# Design review: a minibinder for an Hda lid domain-containing protein

## The starting design and how it sits

The target is an Hda lid domain-containing protein from Alphaproteobacteria, possibly a single domain of it, and the binder is an 80-residue helical miniprotein.

Target sequence: MQLAFTFPHPAGYRLEDFLPAPCNREALDAVLAWPDWPGPALILHGPPGSGRTHLAHIWRERAGALFVTGAELWEVADPLERLGTARALAVDDADLAAPRLLLQLYNLLVERRGHLLLTARAPVDRWGIALPDLLSRLKAAASVRIEAPDDALLAALLVKQLADRRLSVAPPIVAYLVARMDRSFAAAGRLVEALDRASLRARRPVTMAVARQALAEMAEMRARETGAES

Starting design: MDEEEIRREFRRRGERAIRAGAEYARRNAGKKTRRSREIRFYAEEVARLLELAERNPALMTRPQAYVAAFELLAEEDRRR

Modelled complex:
């Protein structure tokens, strides 16, 4: 597998695909305020599925930044050379990155008068950083928490993504789905794909029967994934 | 239902959401609960985005989403 600091811009991660909501508004505003940050870095933290990766790609597009995950940084032979002349870097799941490497990248970008966007599952205090120089720099950075999506945002995500596919859904079916889905951006996307497939297979719009079928497919996939891992 | 009927139906639902949001805000004036802020947020977004979509119908998917969000919150509020 090729490890790259550059990454094709994935469909669906643009600003116009993002739904501002009370849980994520502060984080979105911080991303859009670039380059007017208190320092060279912005840290976004929140639970899985809170939209961190989406916001990182919004910033990547605006800043022309390279993009990498924290886990990928362990596999790169010469990550400072791979950065090249870049002045902006997004590190997704930065709490998983090697601390010495992250410190080196941080310092290089500061020398270039560049910027760094970091995402993580938890605030910096919980990353377990033993390297004082890195911890000091990250504690000085602007840091914004993203809360989990509420049911209203999940409803909005389903309706928007279905409408983008020219599929409508009645309010009682939205409520039914929201009550039974995982609370994440990724789960909403997978559910929309399952709804689209079930609607096509049944040759019917998104009815309650189609909704039940999509949820059953999601539950079966999850059972296979957990069973295979055990 | 054709595309124009769908747009008119969502416009009607959006207008109802705006009115209900204004009524909710008046009834709960001075309250700064999470629920009150959420309802106000989504009602305001419906209003703003419906105006934009009037000038460009291709932008209707966001107002549709916020109408759905408002309707879910209103239903949950009634169950309490």
């Amino acid at each position: 597998m090729q490890l790259a600091f550059t990454f094709p811009h994935p469909a669906g991660y643009r600003l116009e695909d993002f739904l501002p909501a009370p849980c994520n508004r502060e984080a979105l505003d911080a991303v859009l305020a670039w380059p007017d940050w208190p320092g060279p870095a912005l840290i976004l933290h929140g639970p899985p599925g809170s939209g961190r990766t989406h916001l990182a790609h919004i910033w990547r597009e605006r800043a022309g930044a390279l993009f990498v995950t924290g886990a990928e940084l362990w596999e790169v032979a010469d990550p400072l050379e791979r950065l090249g002349t870049a002045r902006a870097l997004a590190v997704d799941d930065a709490d998983l990155a090697a601390p010495r490497l992250l410190l080196q990248l941080y310092n290089l970008l500061v020398e270039r008068r560049g910027h760094l966007l970091l995402t993580a599952r938890a605030p910096v205090d919980r990353w377990g950083i033993a390297l004082p120089d890195l911890l000091s720099r990250l504690k000085a950075a602007a840091s914004v928490r993203i809360e989990a999506p509420d049911d209203a945002l999940l409803a909005a995500l389903l309706v928007k993504q279905l409408a983008d596919r020219r599929l409508s859904v009645a309010p009682p079916i939205v409520a039914y789905l929201v009550a039974r889905m995982d609370r994440s951006f990724a789960a909403a996307g997978r559910l929309v794909e399952a709804l689209d497939r079930a609607s096509l297979r049944a040759r019917r719009p998104v009815t309650m029967a189609v909704a039940r079928q999509a949820l059953a497919e999601m539950a079966e996939m999850r059972a296979r994934e957990t069973g295979a891992e055990s | 239902m054709d595309e124009e009927e769908i747009r008119r139906e969502f416009r009607r639902r959006g207008e109802r959401a705006i009115r209900a949001g204004a009524e909710y805000a008046r009834r709960n004036a001075g309250k700064k609960t999470r629920r009150s802020r959420e309802i106000r947020f989504y009602a305001e977004e419906v209003a703003r985005l419906l105006e934009l979509a009037e000038r460009n119908p291709a932008l209707m998917t966001r107002p549709q989403a916020y109408v759905a969000a408002f309707e879910l919150l209103a239903e949950e509020d009634r169950r309490r």

All structures and outcomes here are computed, so verdicts describe predicted interface quality and have no experimental support.

Binder helix 2 rests F41 and Y42 against the target's P20–P22 loop. Helix 3 places R62 and Y66 beside the target's L19, while A65, A68, A69 and L73 lie along the target helix bearing A152, A156 and V159. Binder E38 and E76 sit near like charges, the target's D150 and D151 respectively.

Each variant is made from the working design, the best so far, and compared with it. Replacement positions always refer to the binder.

## Helix 3 and its surroundings

The first variant combines R to M at position 13, E to W at position 38 and R to V at position 62. It scores far below the starting design and has no reliable pose. R13 only grazes the target's P171, but R62 lies against target E16 and L19 and hydrogen-bonds to the backbone of L15 and E16. Valine cannot supply those bonds, though any of the replacements could be responsible.

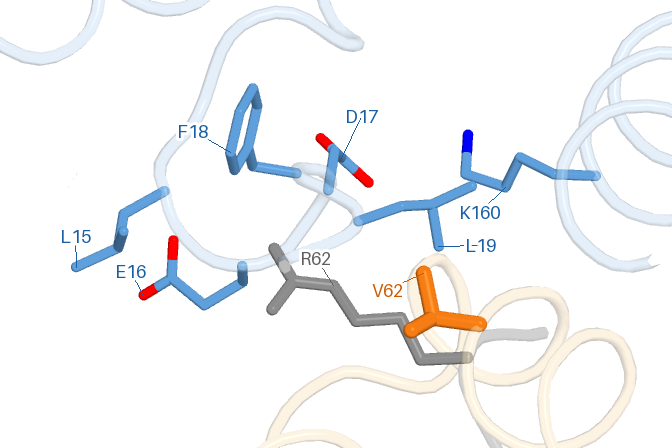
R to V at position 62 near target L15, E16 and L19, with the old side chain gray, the new one orange and target residues blue. Throughout, dashed lines are the polar contacts of just the one model drawn; only those that persist from model to model count as bonds in the text.

Next come Q to N at position 64, A to V at position 69 and E to H at position 76, together scoring far below the working design. The model cannot place this binder with confidence. Q64 brushes target V159 and A163, A69 meets A152, and E76 is near D151. Removing a like charge should be favorable in principle, but its effect cannot be separated here.

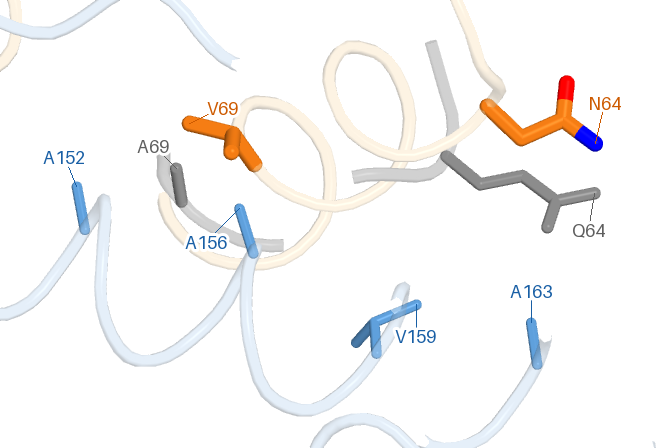
A to V at position 69 and Q to N at position 64, with target A152, A156, V159 and A163.

A variant with E to V at position 38, Y to L at position 66 and E to M at position 76 also scores far lower, with no dependable pose. It removes the acids near target D150 and D151, but also the tyrosine that covers L19 and hydrogen-bonds to the P20 backbone. Any electrostatic relief is apparently insufficient.

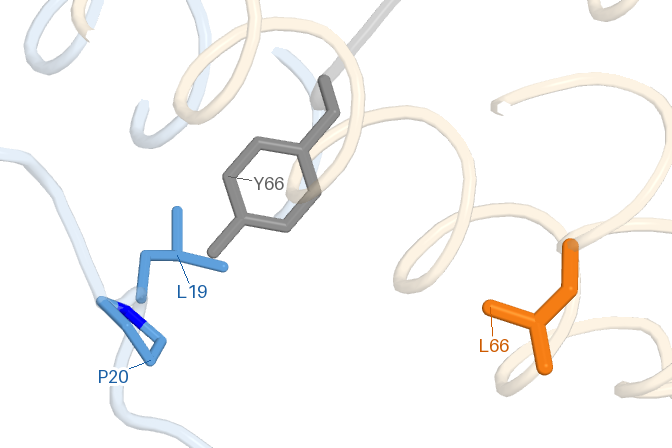
Y to L at position 66 beside target L19 and P20, with the variant laid onto the earlier design's pose.

Y to S at position 66, made alone, scores far below the working design. No convincing complex forms. Serine keeps a hydroxyl but is probably too short to reach the target's P20 backbone, and it has no ring to cover L19.

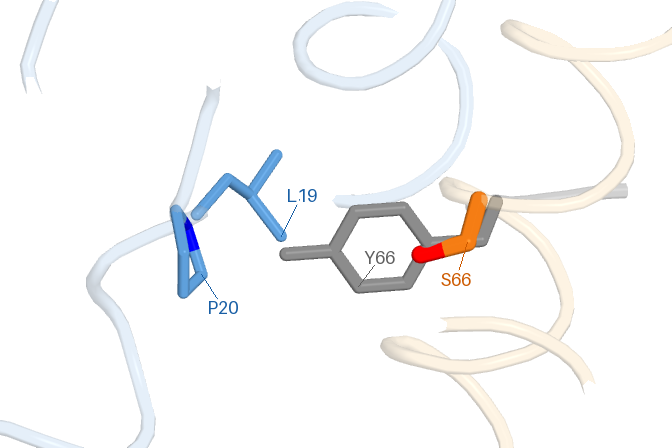
Y to S at position 66, with target L19 and P20.

## Helix 1 and the contacts around target D150 and D164

With R to K at position 27, the variant scores above the starting design and becomes the working design. Neither side chain at this helix 1 position touches the target consistently, so the contacts do not explain the gain.

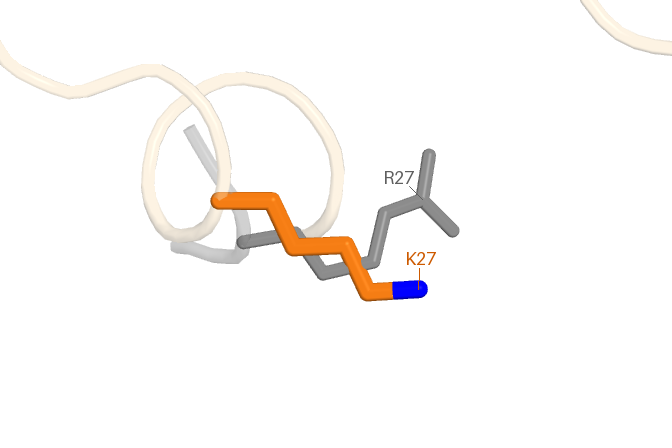
R to K at position 27, with no target residue close enough to be drawn.

Combining Y to F at position 42, T to I at position 61 and A to Q at position 68 scores far below the new working design. Its placement is uncertain. In the working design, Y42 hydrogen-bonds to target D150 and the L153 backbone, T61 hydrogen-bonds to D164, and A68 sits against V159. The variant removes both hydroxyls and enlarges the alanine, so several causes are plausible.

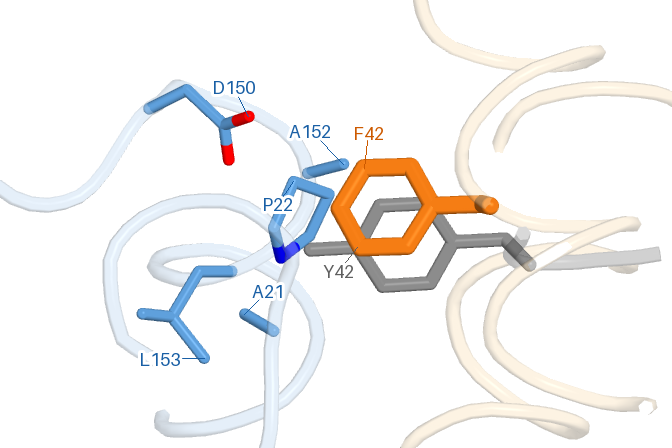
Y to F at position 42, with target P22, D150, A152 and L153.

T to Y at position 61 scores below the working design. Threonine touches target A163 and bonds to D164, whereas tyrosine gives up both and leans on K160. Its hydroxyl probably lies too far from the helix to serve the same partner.

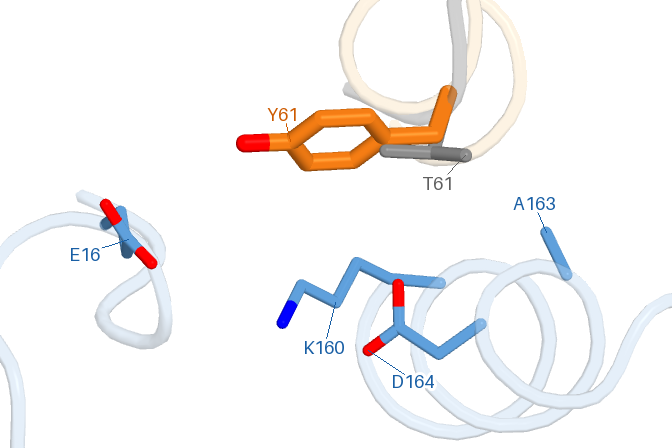
T to Y at position 61, with target K160, A163 and D164.

## The face along target A156 and K160, and the flank of helix 2

The variant with A to G at position 65 scores above the working design and takes its place. Alanine presses against target A156 and K160, while glycine only skims them and V159. Binder T61 also gains packing against D164. Glycine usually costs helix stability, but losing the methyl may let these helices settle together more comfortably.

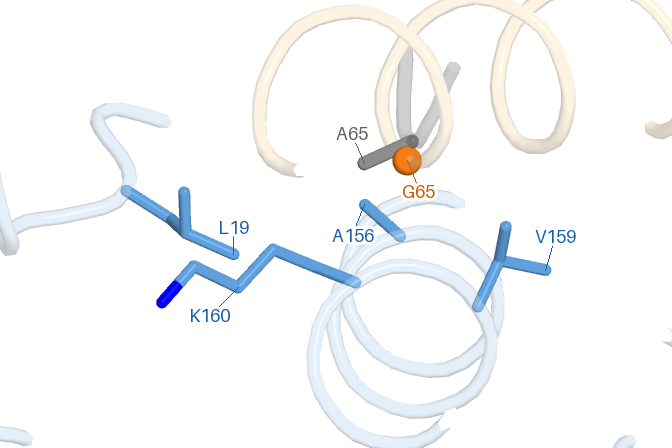
A to G at position 65, with target L19, A156, V159 and K160.

For R to P at position 34, the result falls far below the working design, without a trustworthy pose. R34 has no persistent target contact. Proline lacks a backbone NH and may distort helix 2, which carries F41 and Y42.

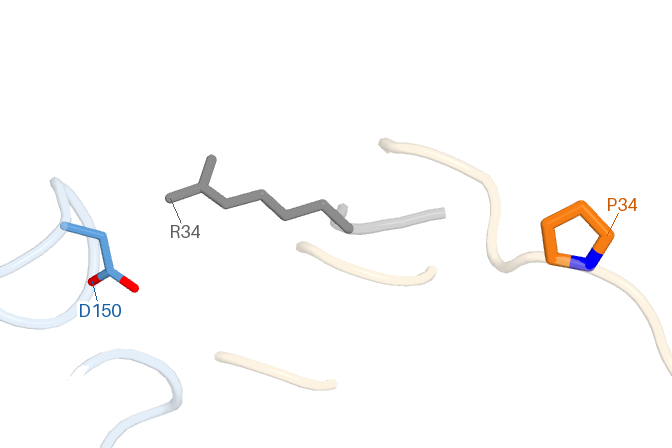
R to P at position 34 near target D150, with the variant laid onto the earlier design's pose.

Together, T to S at position 61, R to W at position 62 and E to Q at position 76 score above the working design, and all are carried forward. S61 keeps the bond to target D164 and touches K160 and A163. W62 gives up arginine's backbone bonds but lies against target E16, L19 and K160, whose carbon-rich portions suit a broad ring. Q76 turns a likely repulsion with D151 into a hydrogen bond, and binder L72 gains contact with A155. Each change is chemically sensible, but none can be credited individually.

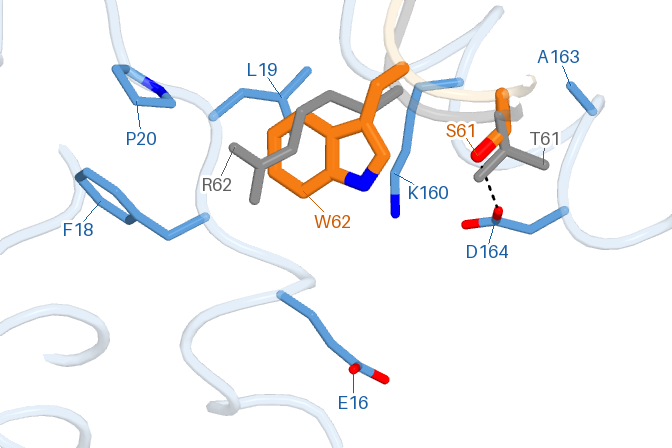
R to W at position 62 and T to S at position 61, with target E16, L19, K160, A163 and D164.

## Helix 3 near target A152 and P171

E to D at position 71 scores far below the working design. Glutamate makes only glancing contact with target P171, and aspartate makes no regular contact. That hardly explains so large a drop, although aspartate's weaker helix preference may contribute.

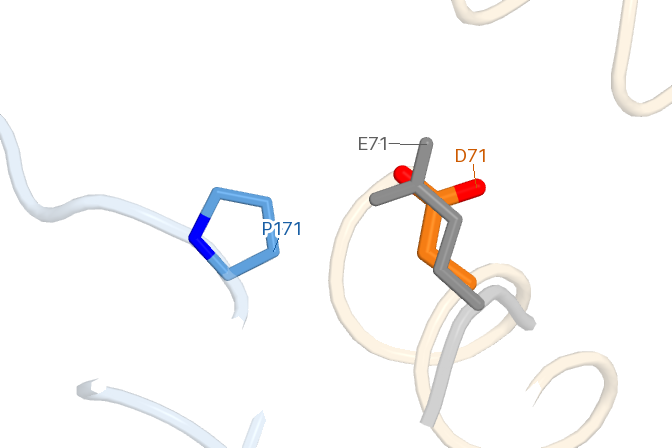
E to D at position 71, with target P171.

Replacing L with W at position 72 puts the variant below the working design. Tryptophan keeps leucine's contacts with target D151, A155, A175 and V178 and adds A152 and V174. However, binder F41 loses target R25, and Y42 loses both A152 and its bond to the L153 backbone. The larger ring seems to shift the binder at helix 2's expense.

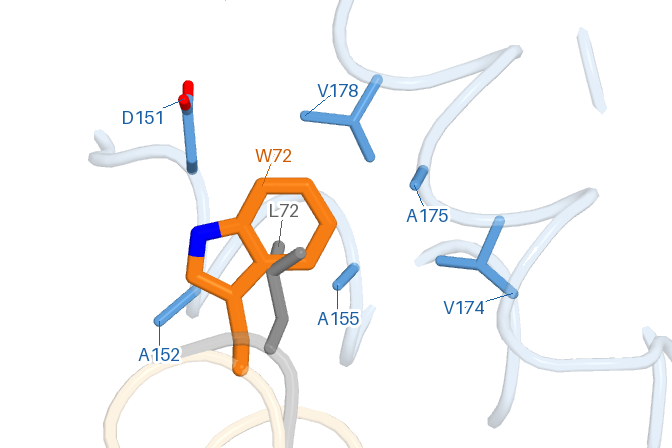
L to W at position 72, with target D151, A152, A155, V174, A175 and V178.

On its own, A to V at position 69 scores far below the working design. No pose is predicted with confidence. Alanine sits directly against target A152, where a branched side chain probably has no room. This replacement may also have been enough to sink the earlier combination containing it.

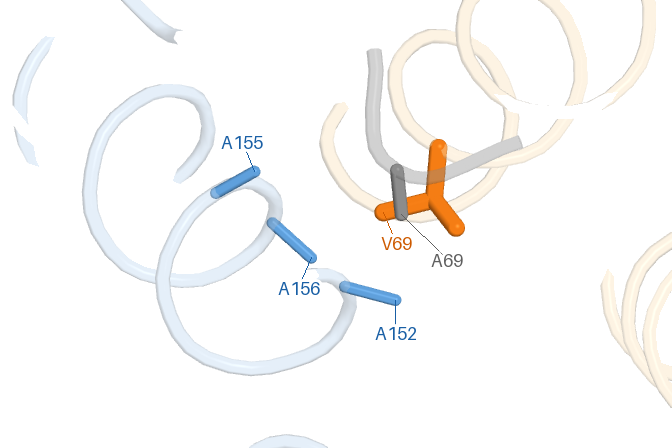
A to V at position 69, with target A152, A155 and A156.

## The target's L19–R25 stretch and its neighbors

A variant carrying R to K at position 13, Y to R at position 42 and Y to I at position 66 scores far lower than the working design. It finds no reliable placement. Position 13 is peripheral, whereas the tyrosines cover target P22 and L19 and bond to nearby backbone. Their loss is the likelier cause, though it is not isolated.

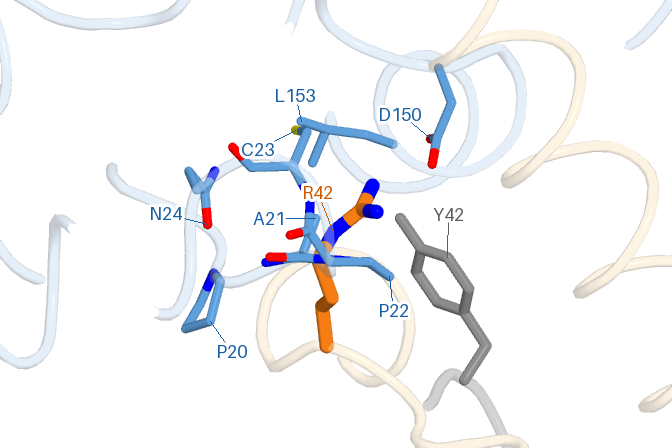
Y to R at position 42 near target P22, D150 and L153, with the variant laid onto the earlier design's pose.

R to Y at position 37, G to A at position 65 and Q to R at position 76 together score below the working design. Y37 rests on target P22 but forfeits arginine's bond to that backbone and its salt bridge with E147. A65 again presses on A156 and K160, and binder F41 loses R25. R76 forms a salt bridge with target D151, which does not appear to offset the other changes.

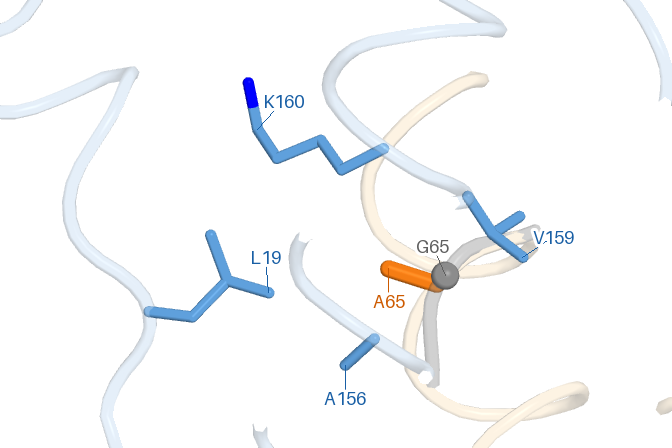
G to A at position 65, with target L19, A156, V159 and K160.

With F to L at position 41, the variant scores far below the working design. Phenylalanine spans target P20, A21, P22 and R25, while leucine reaches only P22. This proline-rich surface appears to need a broad, flat side chain.

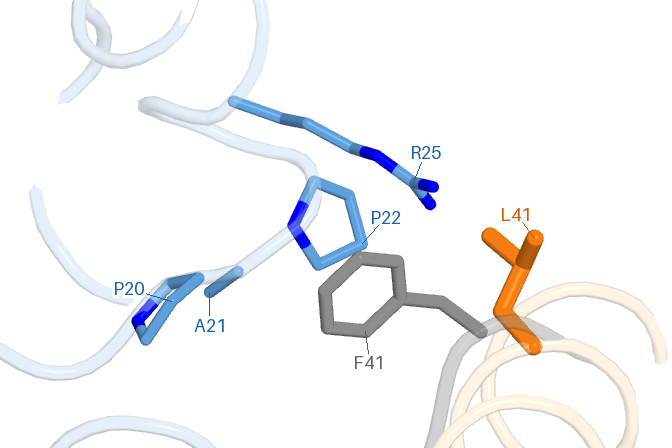
F to L at position 41, with target P20, A21, P22 and R25.

Y to F at position 66 lands far below the working design. The ring still covers target L19 and now touches A156, but the bond to the P20 backbone disappears. Binder F41 also loses R25, and L72 loses A155. Together with the serine result, this suggests that the site needs both the ring and the hydroxyl it positions.

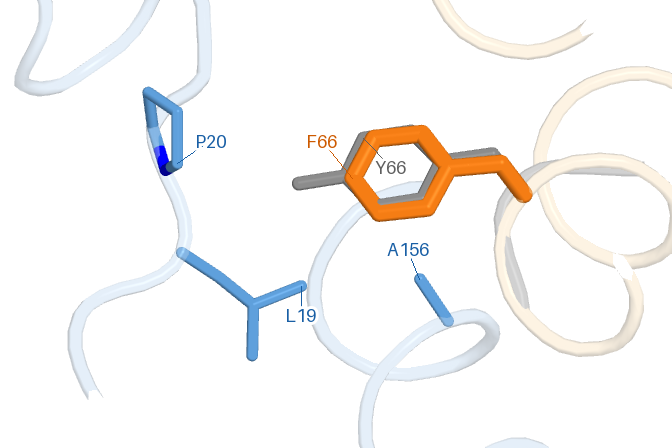
Y to F at position 66, with target L19, P20 and A156.

## What the target wants

The best design overall carries K27, S61, W62, G65 and Q76. It scores far above the starting design, and its interface is predicted with confidence.

Final design: MDEEEIRREFRRRGERAIRAGAEYARKNAGKKTRRSREIRFYAEEVARLLELAERNPALMSWPQGYVAAFELLAEQDRRR

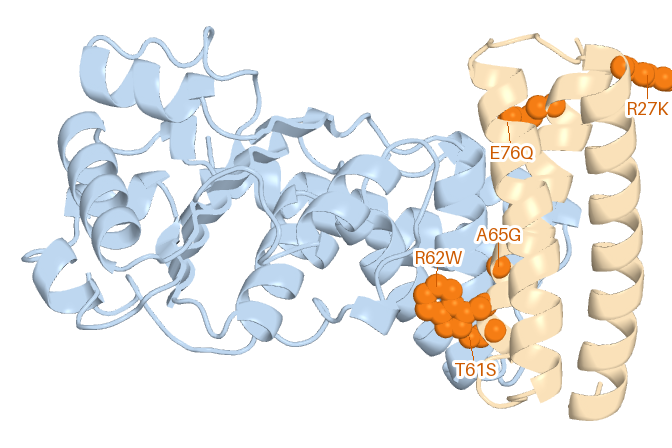
The whole final complex, with the target pale blue, the binder pale orange and side chains that differ from the start as orange spheres.

The predictions favor aromatic coverage of the target's L19–P22 loop, with phenylalanine at binder position 41 and tyrosine at 66. Y42 and R37 add polar contacts there and with target D150 and E147, though neither is tested alone.

Along helix 3, they favor glycine at 65, alanine at 69 and leucine rather than tryptophan at 72. A small hydroxyl at 61 suits target D164, while W62 against L19 and neutral Q76 beside D151 are supported only in combination with S61. K27 and E71 are preferred for reasons the contacts leave unclear.

The changes to avoid, on these predictions, are added bulk where the helices meet, loss of the ring at 41, loss of either ring or hydroxyl at 66, and proline at 34 in helix 2.